# Mutating a nanobody against a liverwort phytocyanin domain

The target was a phytocyanin domain-containing protein from Marchantiales, an order of liverworts.

Target sequence: MESWRKMSSAVLVVMMFIGFSNAFPYQLFHQDLVVGGDAGWRVGYDYKSWGNEVPVRVGDILEFRYTIGEHTLTLLKSREAFDKCDMSDPVEEYEDGDTRIELTKPGWMYFVDAYGDHCDIGVKMAIKVAP

Starting nanobody (VHH) sequence: EVQLQASGGGLVQPGGSLRLSCAASGITGSIFRSSWYRQAPGKQREVVATIGRKGRTSYQDSVEGRFTISRDMAKNTVYLQMNSLKPEDTAVYFCNADIRRRNIDSYWGQGTQVTVSS

The predicted pose of the binder on its target:
Amino acid sequence: MESWRKMSSAVLVVMMFIGFSNAFPYQLFHQDLVVGGDAGWRVGYDYKSWGNEVPVRVGDILEFRYTIGEHTLTLLKSREAFDKCDMSDPVEEYEDGDTRIELTKPGWMYFVDAYGDHCDIGVKMAIKVAP
Amino acid sequence: EVQLQASGGGLVQPGGSLRLSCAASGITGSIFRSSWYRQAPGKQREVVATIGRKGRTSYQDSVEGRFTISRDMAKNTVYLQMNSLKPEDTAVYFCNADIRRRNIDSYWGQGTQVTVSS
């Protein structure tokens, strides 16, 4: 009930701002998003839902927050590599505990945690980047 | 078989210095991250210093400015230079390495005792 009402109100507000967004500079729509929100990048969070439900576009920044020595971040080339947790040919890897990724191209991006068995147990996210 | 050998511990007076070494052997991948941890009696093991694969370092607040992590990639050895030592630094020090093969796995060395006594 409440989520239905909130969706209706949010839709009306978004439609009004869509009309104004064509008149504003790009930086007004630049988002910095923490993947997983307050949970960050950890075991046991539903990144499939986060990646499917959070709209992102070219120019946004994804921030991955994690404890150094417990997680890492690996960007993979393809859905196949992502599905298999095949980290043999990564695009890039990070270990710095607070990784910020600027989204520069539309299309799918595939993020996994290469530490231990984390990718196999669900510390991975596929997300589609809108133009 | 990956083995990490920590050395360089000992007994030192407050204000003194020690240099710890951690030599890695049996590496069949690339070292992704190296760290020093310490554990005082009755306390949990805690990270002291970390050096990443591109050389970025980070330090626990209580040791920053006094301790320096460094490495010699040709020797697969990581160092911890410990200056201005305090009794609170007394602990067993452990080296740790994250090594990338298929996955990143973590390896630990045996501890080396550091004792700072007045």

Numbering is sequential along each chain and follows no antibody scheme. The target site combined loop residues, including Thr72, Met87 and Ala114 to Gly116, with acidic ones: Glu92 and Glu93 on a strand, Glu95 just beyond, and Asp120 on a helix. The binder faced it with three loops, CDR1, CDR2 and CDR3. All structures and mutation effects were inferred computationally, and none was measured.

## 1. S58N, R102P, N103R

In the binder, Ser58 of CDR2 had no stable contact. In CDR3, Arg102 grazed target Lys84, Cys85, Met87 and Asp120, and Asn103 hydrogen-bonded to the target's Gly116 backbone. With these mutations included, the binder was predicted to track the running best closely, so the starting design stayed.

Asn58 brushed target Ile68, and Pro102 rested against target Met87 and Ser88. Arg103 kept the Gly116 bond, lay against Met87 and formed a salt bridge with Asp120. Binder Arg100 shifted its packing from Met87 to target Glu93, so gains and losses may have cancelled.

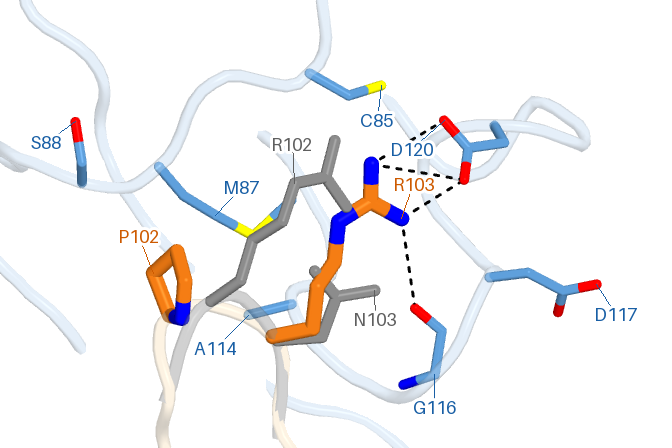
N103R and R102P, with old side chains gray, new ones orange, and target residues including Met87, Ser88 and Asp120 blue. These views use one predicted model apiece and draw its polar contacts as dashes; the text goes by what most predictions agree on, which may be fewer bonds.

## 2. G52D, R56T, R102Y

In CDR2, Gly52 skimmed target Glu95 and Arg56 leaned on target Asp96, while CDR3's Arg102 made its light contacts around Met87. The variant was classified as strongly affinity-reducing in the prediction and was dropped.

No reliable binding arrangement emerged. Adding a carboxylate and removing two arginines plausibly suited this acidic surface poorly, though no single mutation could be blamed.

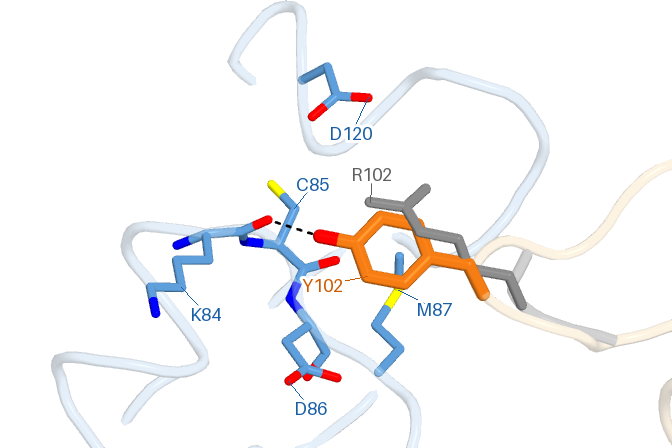
R102Y beside target Lys84, Cys85, Met87 and Asp120.

## 3. N103G

Binder Asn103 hydrogen-bonded to the backbone of target Gly116. Under N103G, predicted binding was far worse, and asparagine was retained.

The binder could not be placed with confidence. Glycine frees the backbone, so it may have loosened CDR3 beside Ile104, whose main chain paired with the target's.

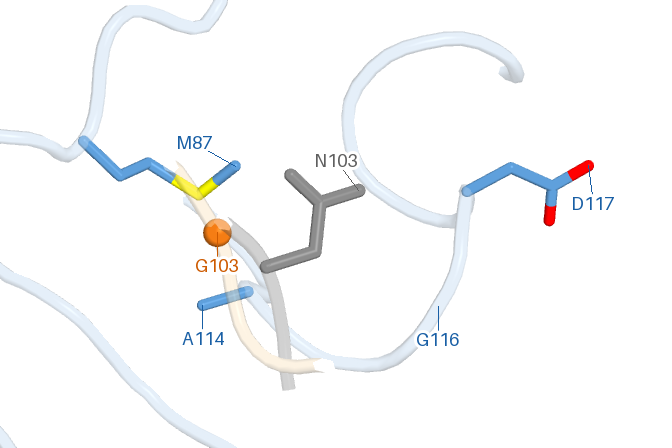
N103G near target Met87, Ala114 and Gly116.

## 4. F32Y, N103T, D105Q

Phe32 of CDR1 lay against target Thr72, Glu93 and Glu95. In CDR3, Asn103 bonded to target Gly116, which Asp105 just reached. Modelled binding after these mutations was sharply reduced, and none was kept.

The complex was too uncertain to read. Tyrosine's hydroxyl might have crowded the site, but either CDR3 mutation could also have contributed.

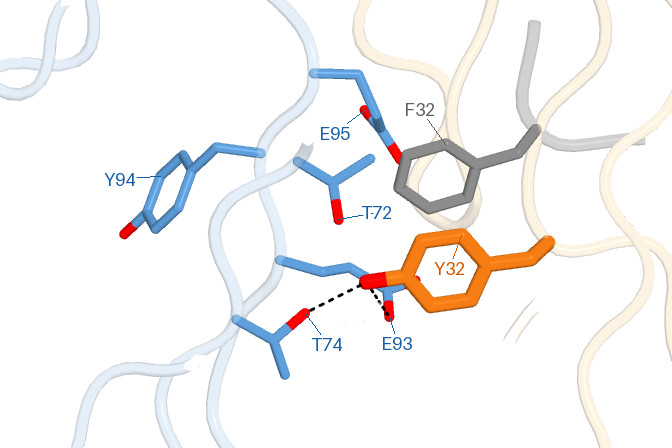
F32Y with target Thr72, Glu93 and Glu95.

## 5. F32Y, R33K, I104T

Beside binder Phe32 and its Thr72 patch, Arg33 brushed target Ile68 and Gly69. CDR3's Ile104 nestled against target Thr72, Ala114 and Tyr115 and made main-chain hydrogen bonds with Ala114 and Gly116. With this set included, the binder was expected to underperform the running best by a wide margin, so it was discarded.

No dependable complex resulted. Threonine can make the same backbone bonds as isoleucine, so lost hydrophobic packing was one possible cause, and the recurring F32Y another.

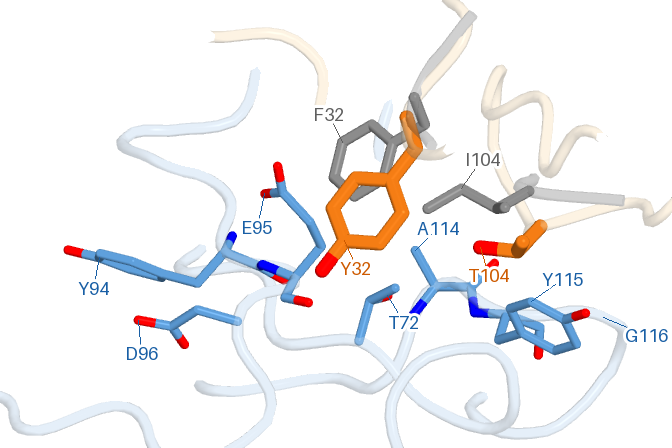
F32Y and I104T overlaid on the earlier design's pose, with target Thr72, Glu95, Ala114 and Tyr115.

## 6. F32T, R56Y, S106F

Binder Phe32 covered target Thr72, Glu93 and Glu95, Arg56 met target Asp96, and CDR3's Ser106 hydrogen-bonded to target Tyr115. The computed classification was strongly affinity-reducing, leaving the running best unchanged.

The binder's position was unresolved. Losing the aromatic ring at 32 or adding bulk at 106 could each have spoiled the fit.

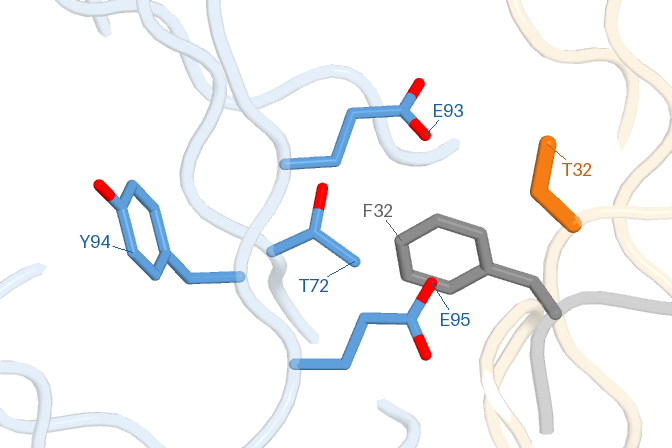
F32T near target Thr72, Glu93 and Glu95.

## 7. D98V

Asp98 of CDR3 sat against target Tyr115. Under D98V, computed binding was much worse, and aspartate stayed.

There was no trustworthy structure to inspect, but this mutation stood alone. A carboxylate can accept a hydrogen bond from tyrosine or help organize its own loop, and nonpolar valine presumably offered neither.

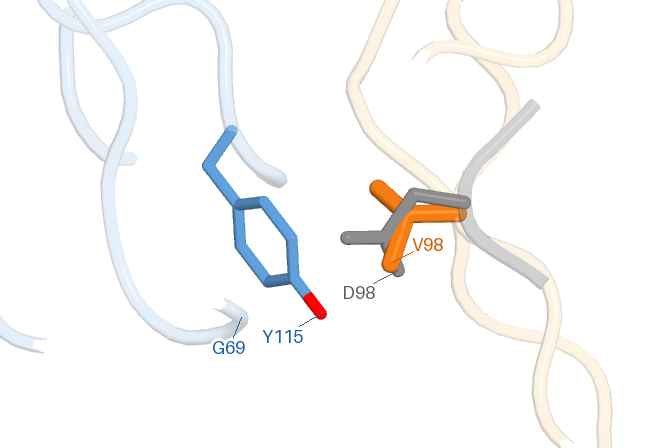
D98V laid onto the earlier design's pose, with target Gly69 and Tyr115.

## 8. N103T

This mutation again replaced the binder asparagine bonded to target Gly116. Predicted binding after N103T was essentially unchanged, and the starting design remained the running best.

Thr103 only grazed target Met87, Ala114 and Gly116. The asparagine's hydrogen bond therefore seemed dispensable, which favored flexibility as the explanation for glycine's effect. It also shifted suspicion in variant 4 toward F32Y or D105Q.

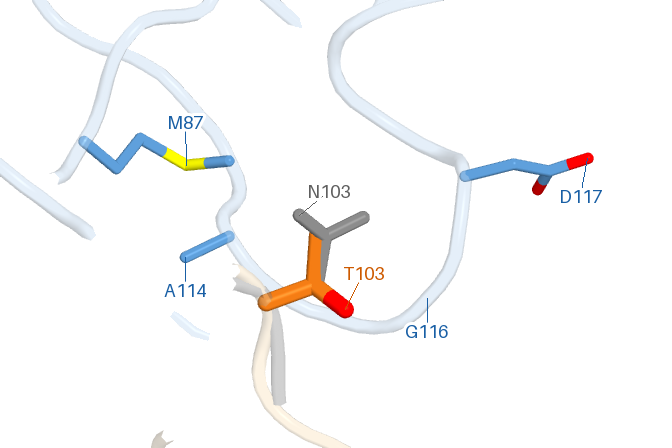
N103T beside target Met87, Ala114 and Gly116.

## 9. R53S, R56T, S106T

CDR2's Arg53 formed a salt bridge with target Glu92, hydrogen-bonded to the Glu93 backbone, and bonded to Glu95 through its own backbone. Binder Arg56 rested on target Asp96, and Ser106 bonded to target Tyr115. With these mutations included, the binder was predicted to outbind the running best, and all three were carried forward.

Ser53 kept the backbone bond to Glu95 and added a side-chain bond, while binder Arg33 gained a salt bridge to the same glutamate. Thr56 had no lasting contact, and Thr106 merely skimmed Tyr115. Binder Arg100 and Ile104 lost their packing against target Met87 and Thr72, respectively. Better engagement of Glu95 may have outweighed these losses, though no mutation was tested alone.

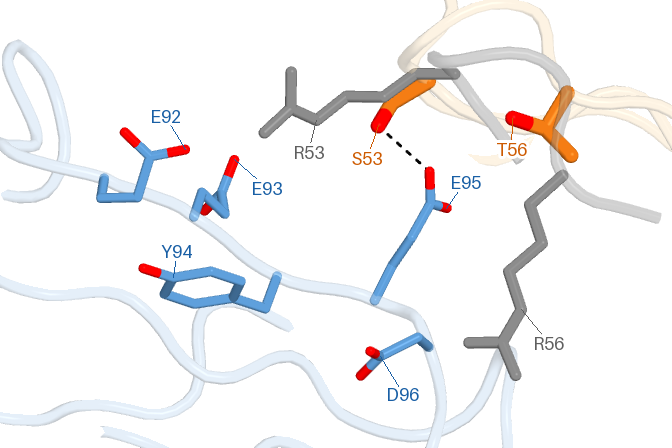
R53S and R56T along target Glu92 to Asp96.

## 10. D98Q, R100V, T106Q

In the new running best, Asp98 both contacted and hydrogen-bonded to target Tyr115, which Thr106 brushed. Binder Arg100 bonded to the target's Met87 backbone and paired with Glu93. The variant was classified as severely reducing predicted affinity and was set aside.

Its contacts could not be assigned reliably. Valine cannot replace arginine's salt bridge, and the longer, neutral glutamine at 98 may have fitted Tyr115 poorly.

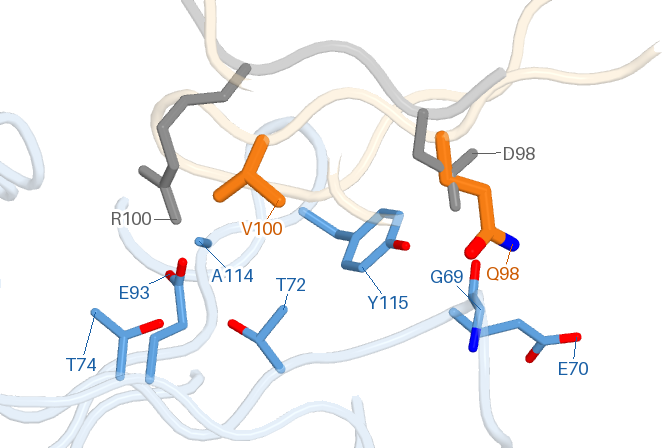
R100V and D98Q superimposed on the earlier design's pose, with target Thr72, Glu93 and Tyr115.

## 11. F32K, R33N, R102H

Binder Phe32 lay on target Thr72, Glu93 and Glu95, while Arg33 touched target Gly69 and paired with Glu95. Binder Arg102 now bonded to the target's Cys85 backbone and formed a salt bridge with Asp120. Under these mutations, modelled binding was far worse, and none was adopted.

No convincing arrangement was found. Removing the aromatic ring and both arginines probably cost more than lysine's charge could repay.

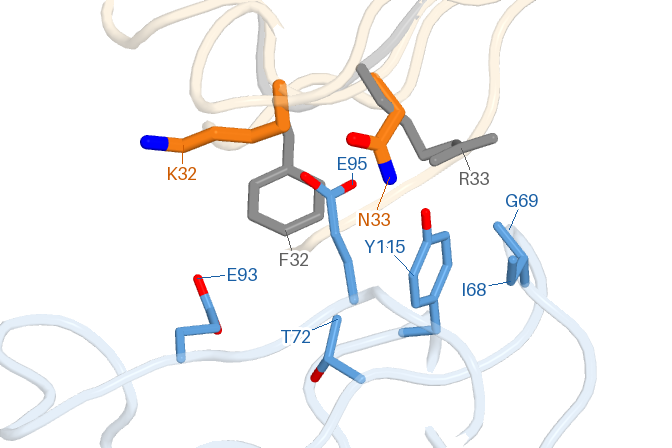
R33N and F32K placed on the earlier design's pose, with target Gly69, Thr72, Glu93 and Glu95.

## 12. S53H, K54R, R100A

Binder Ser53 hydrogen-bonded to target Glu95, while Lys54 and Arg100 formed salt bridges with target Glu92 and Glu93, respectively. Expected binding after these mutations was greatly reduced, so the running best stood.

The binding geometry was uncertain. K54R preserved charge, making histidine's bulk or the loss of Arg100 the likelier causes, although neither was isolated.

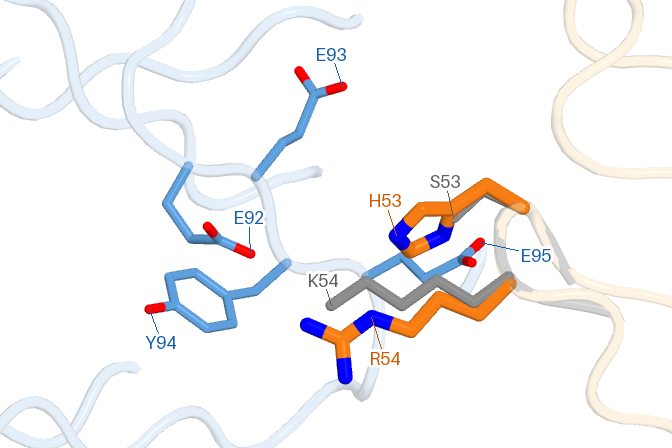
K54R and S53H overlaid on the earlier design's pose, with target Glu92 to Glu95.

## 13. S58N, R102P, N103R

The mutations of variant 1 recurred, now alongside those of variant 9. Binder Ser58 had no stable partner, Arg102 engaged target Cys85 and Asp120, and Asn103 touched and bonded to target Gly116. With this set included, the binder was predicted to outbind the running best, and it took that place.

Asn58 made no consistent contact. Pro102 settled against target Met87 and Ser88, while Arg103 lay along Met87, kept the Gly116 bond and took over the Asp120 salt bridge. Proline may also have stiffened the loop. These CDR3 contacts matched those in variant 1, so they did not explain the different outcome, which apparently depended on the surrounding sequence.

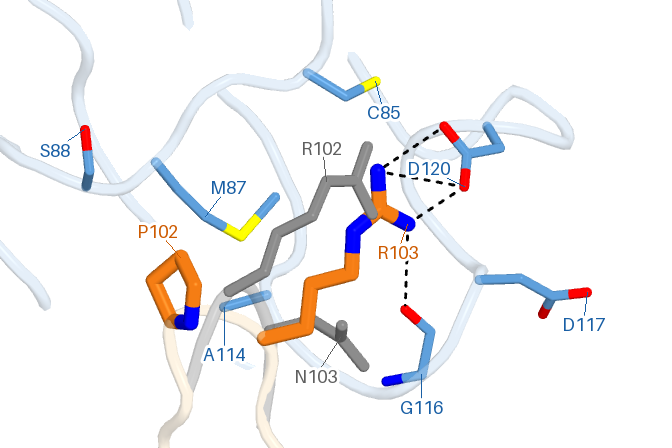
N103R and R102P with target Met87, Ser88, Gly116 and Asp120.

## 14. S34M

Ser34 of CDR1 had no persistent contact with the target. The predicted classification for S34M was strongly affinity-enhancing, and the variant became the running best.

Met34 had no persistent contact either, so direct interactions did not explain the gain. Methionine may have filled space within the nanobody and steadied its binding loops.

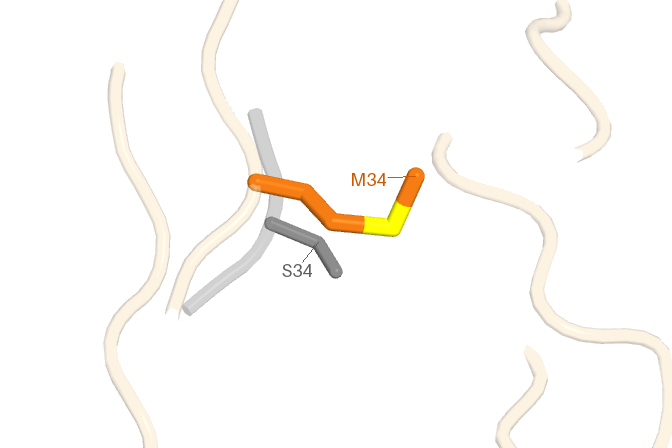
S34M, with no target residue near enough to be drawn.

## 15. S53Y, D98M, R103H

Binder Ser53 bonded to target Glu95, and Asp98 to target Tyr115. Binder Arg103 engaged the target's Cys85 and Gly116 backbones, Met87 and Asp120. Under these mutations, predicted binding was much worse, and the variant was dropped.

No credible complex was obtained. Each mutation replaced a hydrogen-bonding residue, so several parts of the interface may have suffered together.

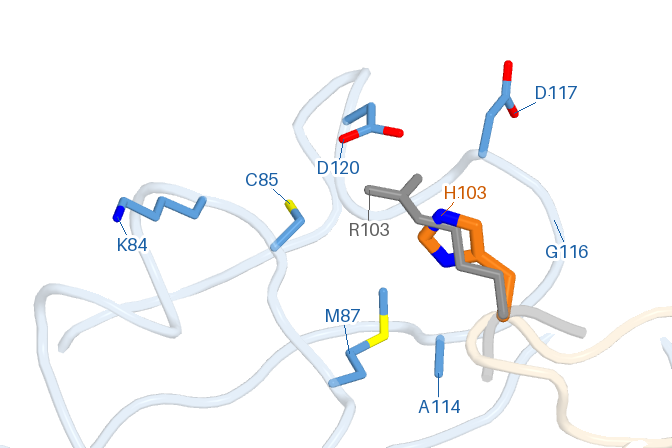
R103H near target Cys85, Met87, Gly116 and Asp120.

## What the target wants from a binder

Variant 14 was the best overall and was predicted to bind far better than the start, with a confidently modelled interface. It carried S34M, R53S, R56T, S58N, R102P, N103R and S106T.

Final sequence: EVQLQASGGGLVQPGGSLRLSCAASGITGSIFRMSWYRQAPGKQREVVATIGSKGTTNYQDSVEGRFTISRDMAKNTVYLQMNSLKPEDTAVYFCNADIRRPRIDTYWGQGTQVTVSS

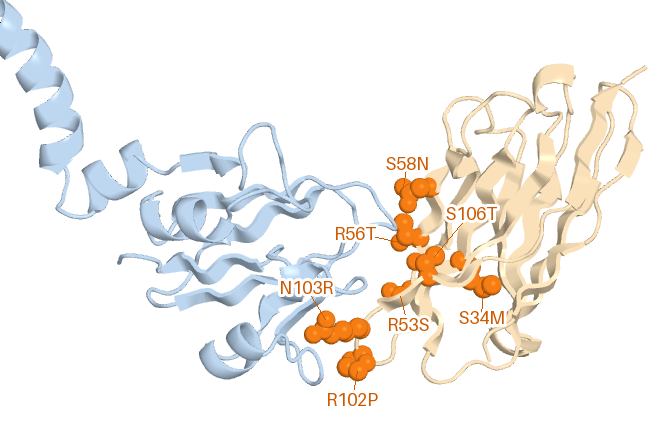
The whole final complex, with the target pale blue, the binder pale orange, and side chains that differ from the start as orange spheres.

The predictions favored well-placed partners for the target's acids: binder Arg33 and a small, polar Ser53 for Glu95, Arg100 for Glu93, and Arg103 for Asp120. Placement seemed to matter more than total charge, since one improvement removed two arginines.

They also favored nonpolar packing, with binder Phe32 against target Thr72, Glu95 and Tyr115, Pro102 against target Met87 and Ser88, and Ile104 against target Ala114 and Tyr115, reinforced by backbone pairing. The clearest single-mutation evidence supported binder Asp98, facing Tyr115, and Met34, outside the direct interface.

The predictions argued against valine at binder position 98 and glycine at 103. Replacing binder Phe32, Arg33, Arg100 or Ile104, or putting a bulky ring at 53, also looked unfavorable, though only in combination with other mutations.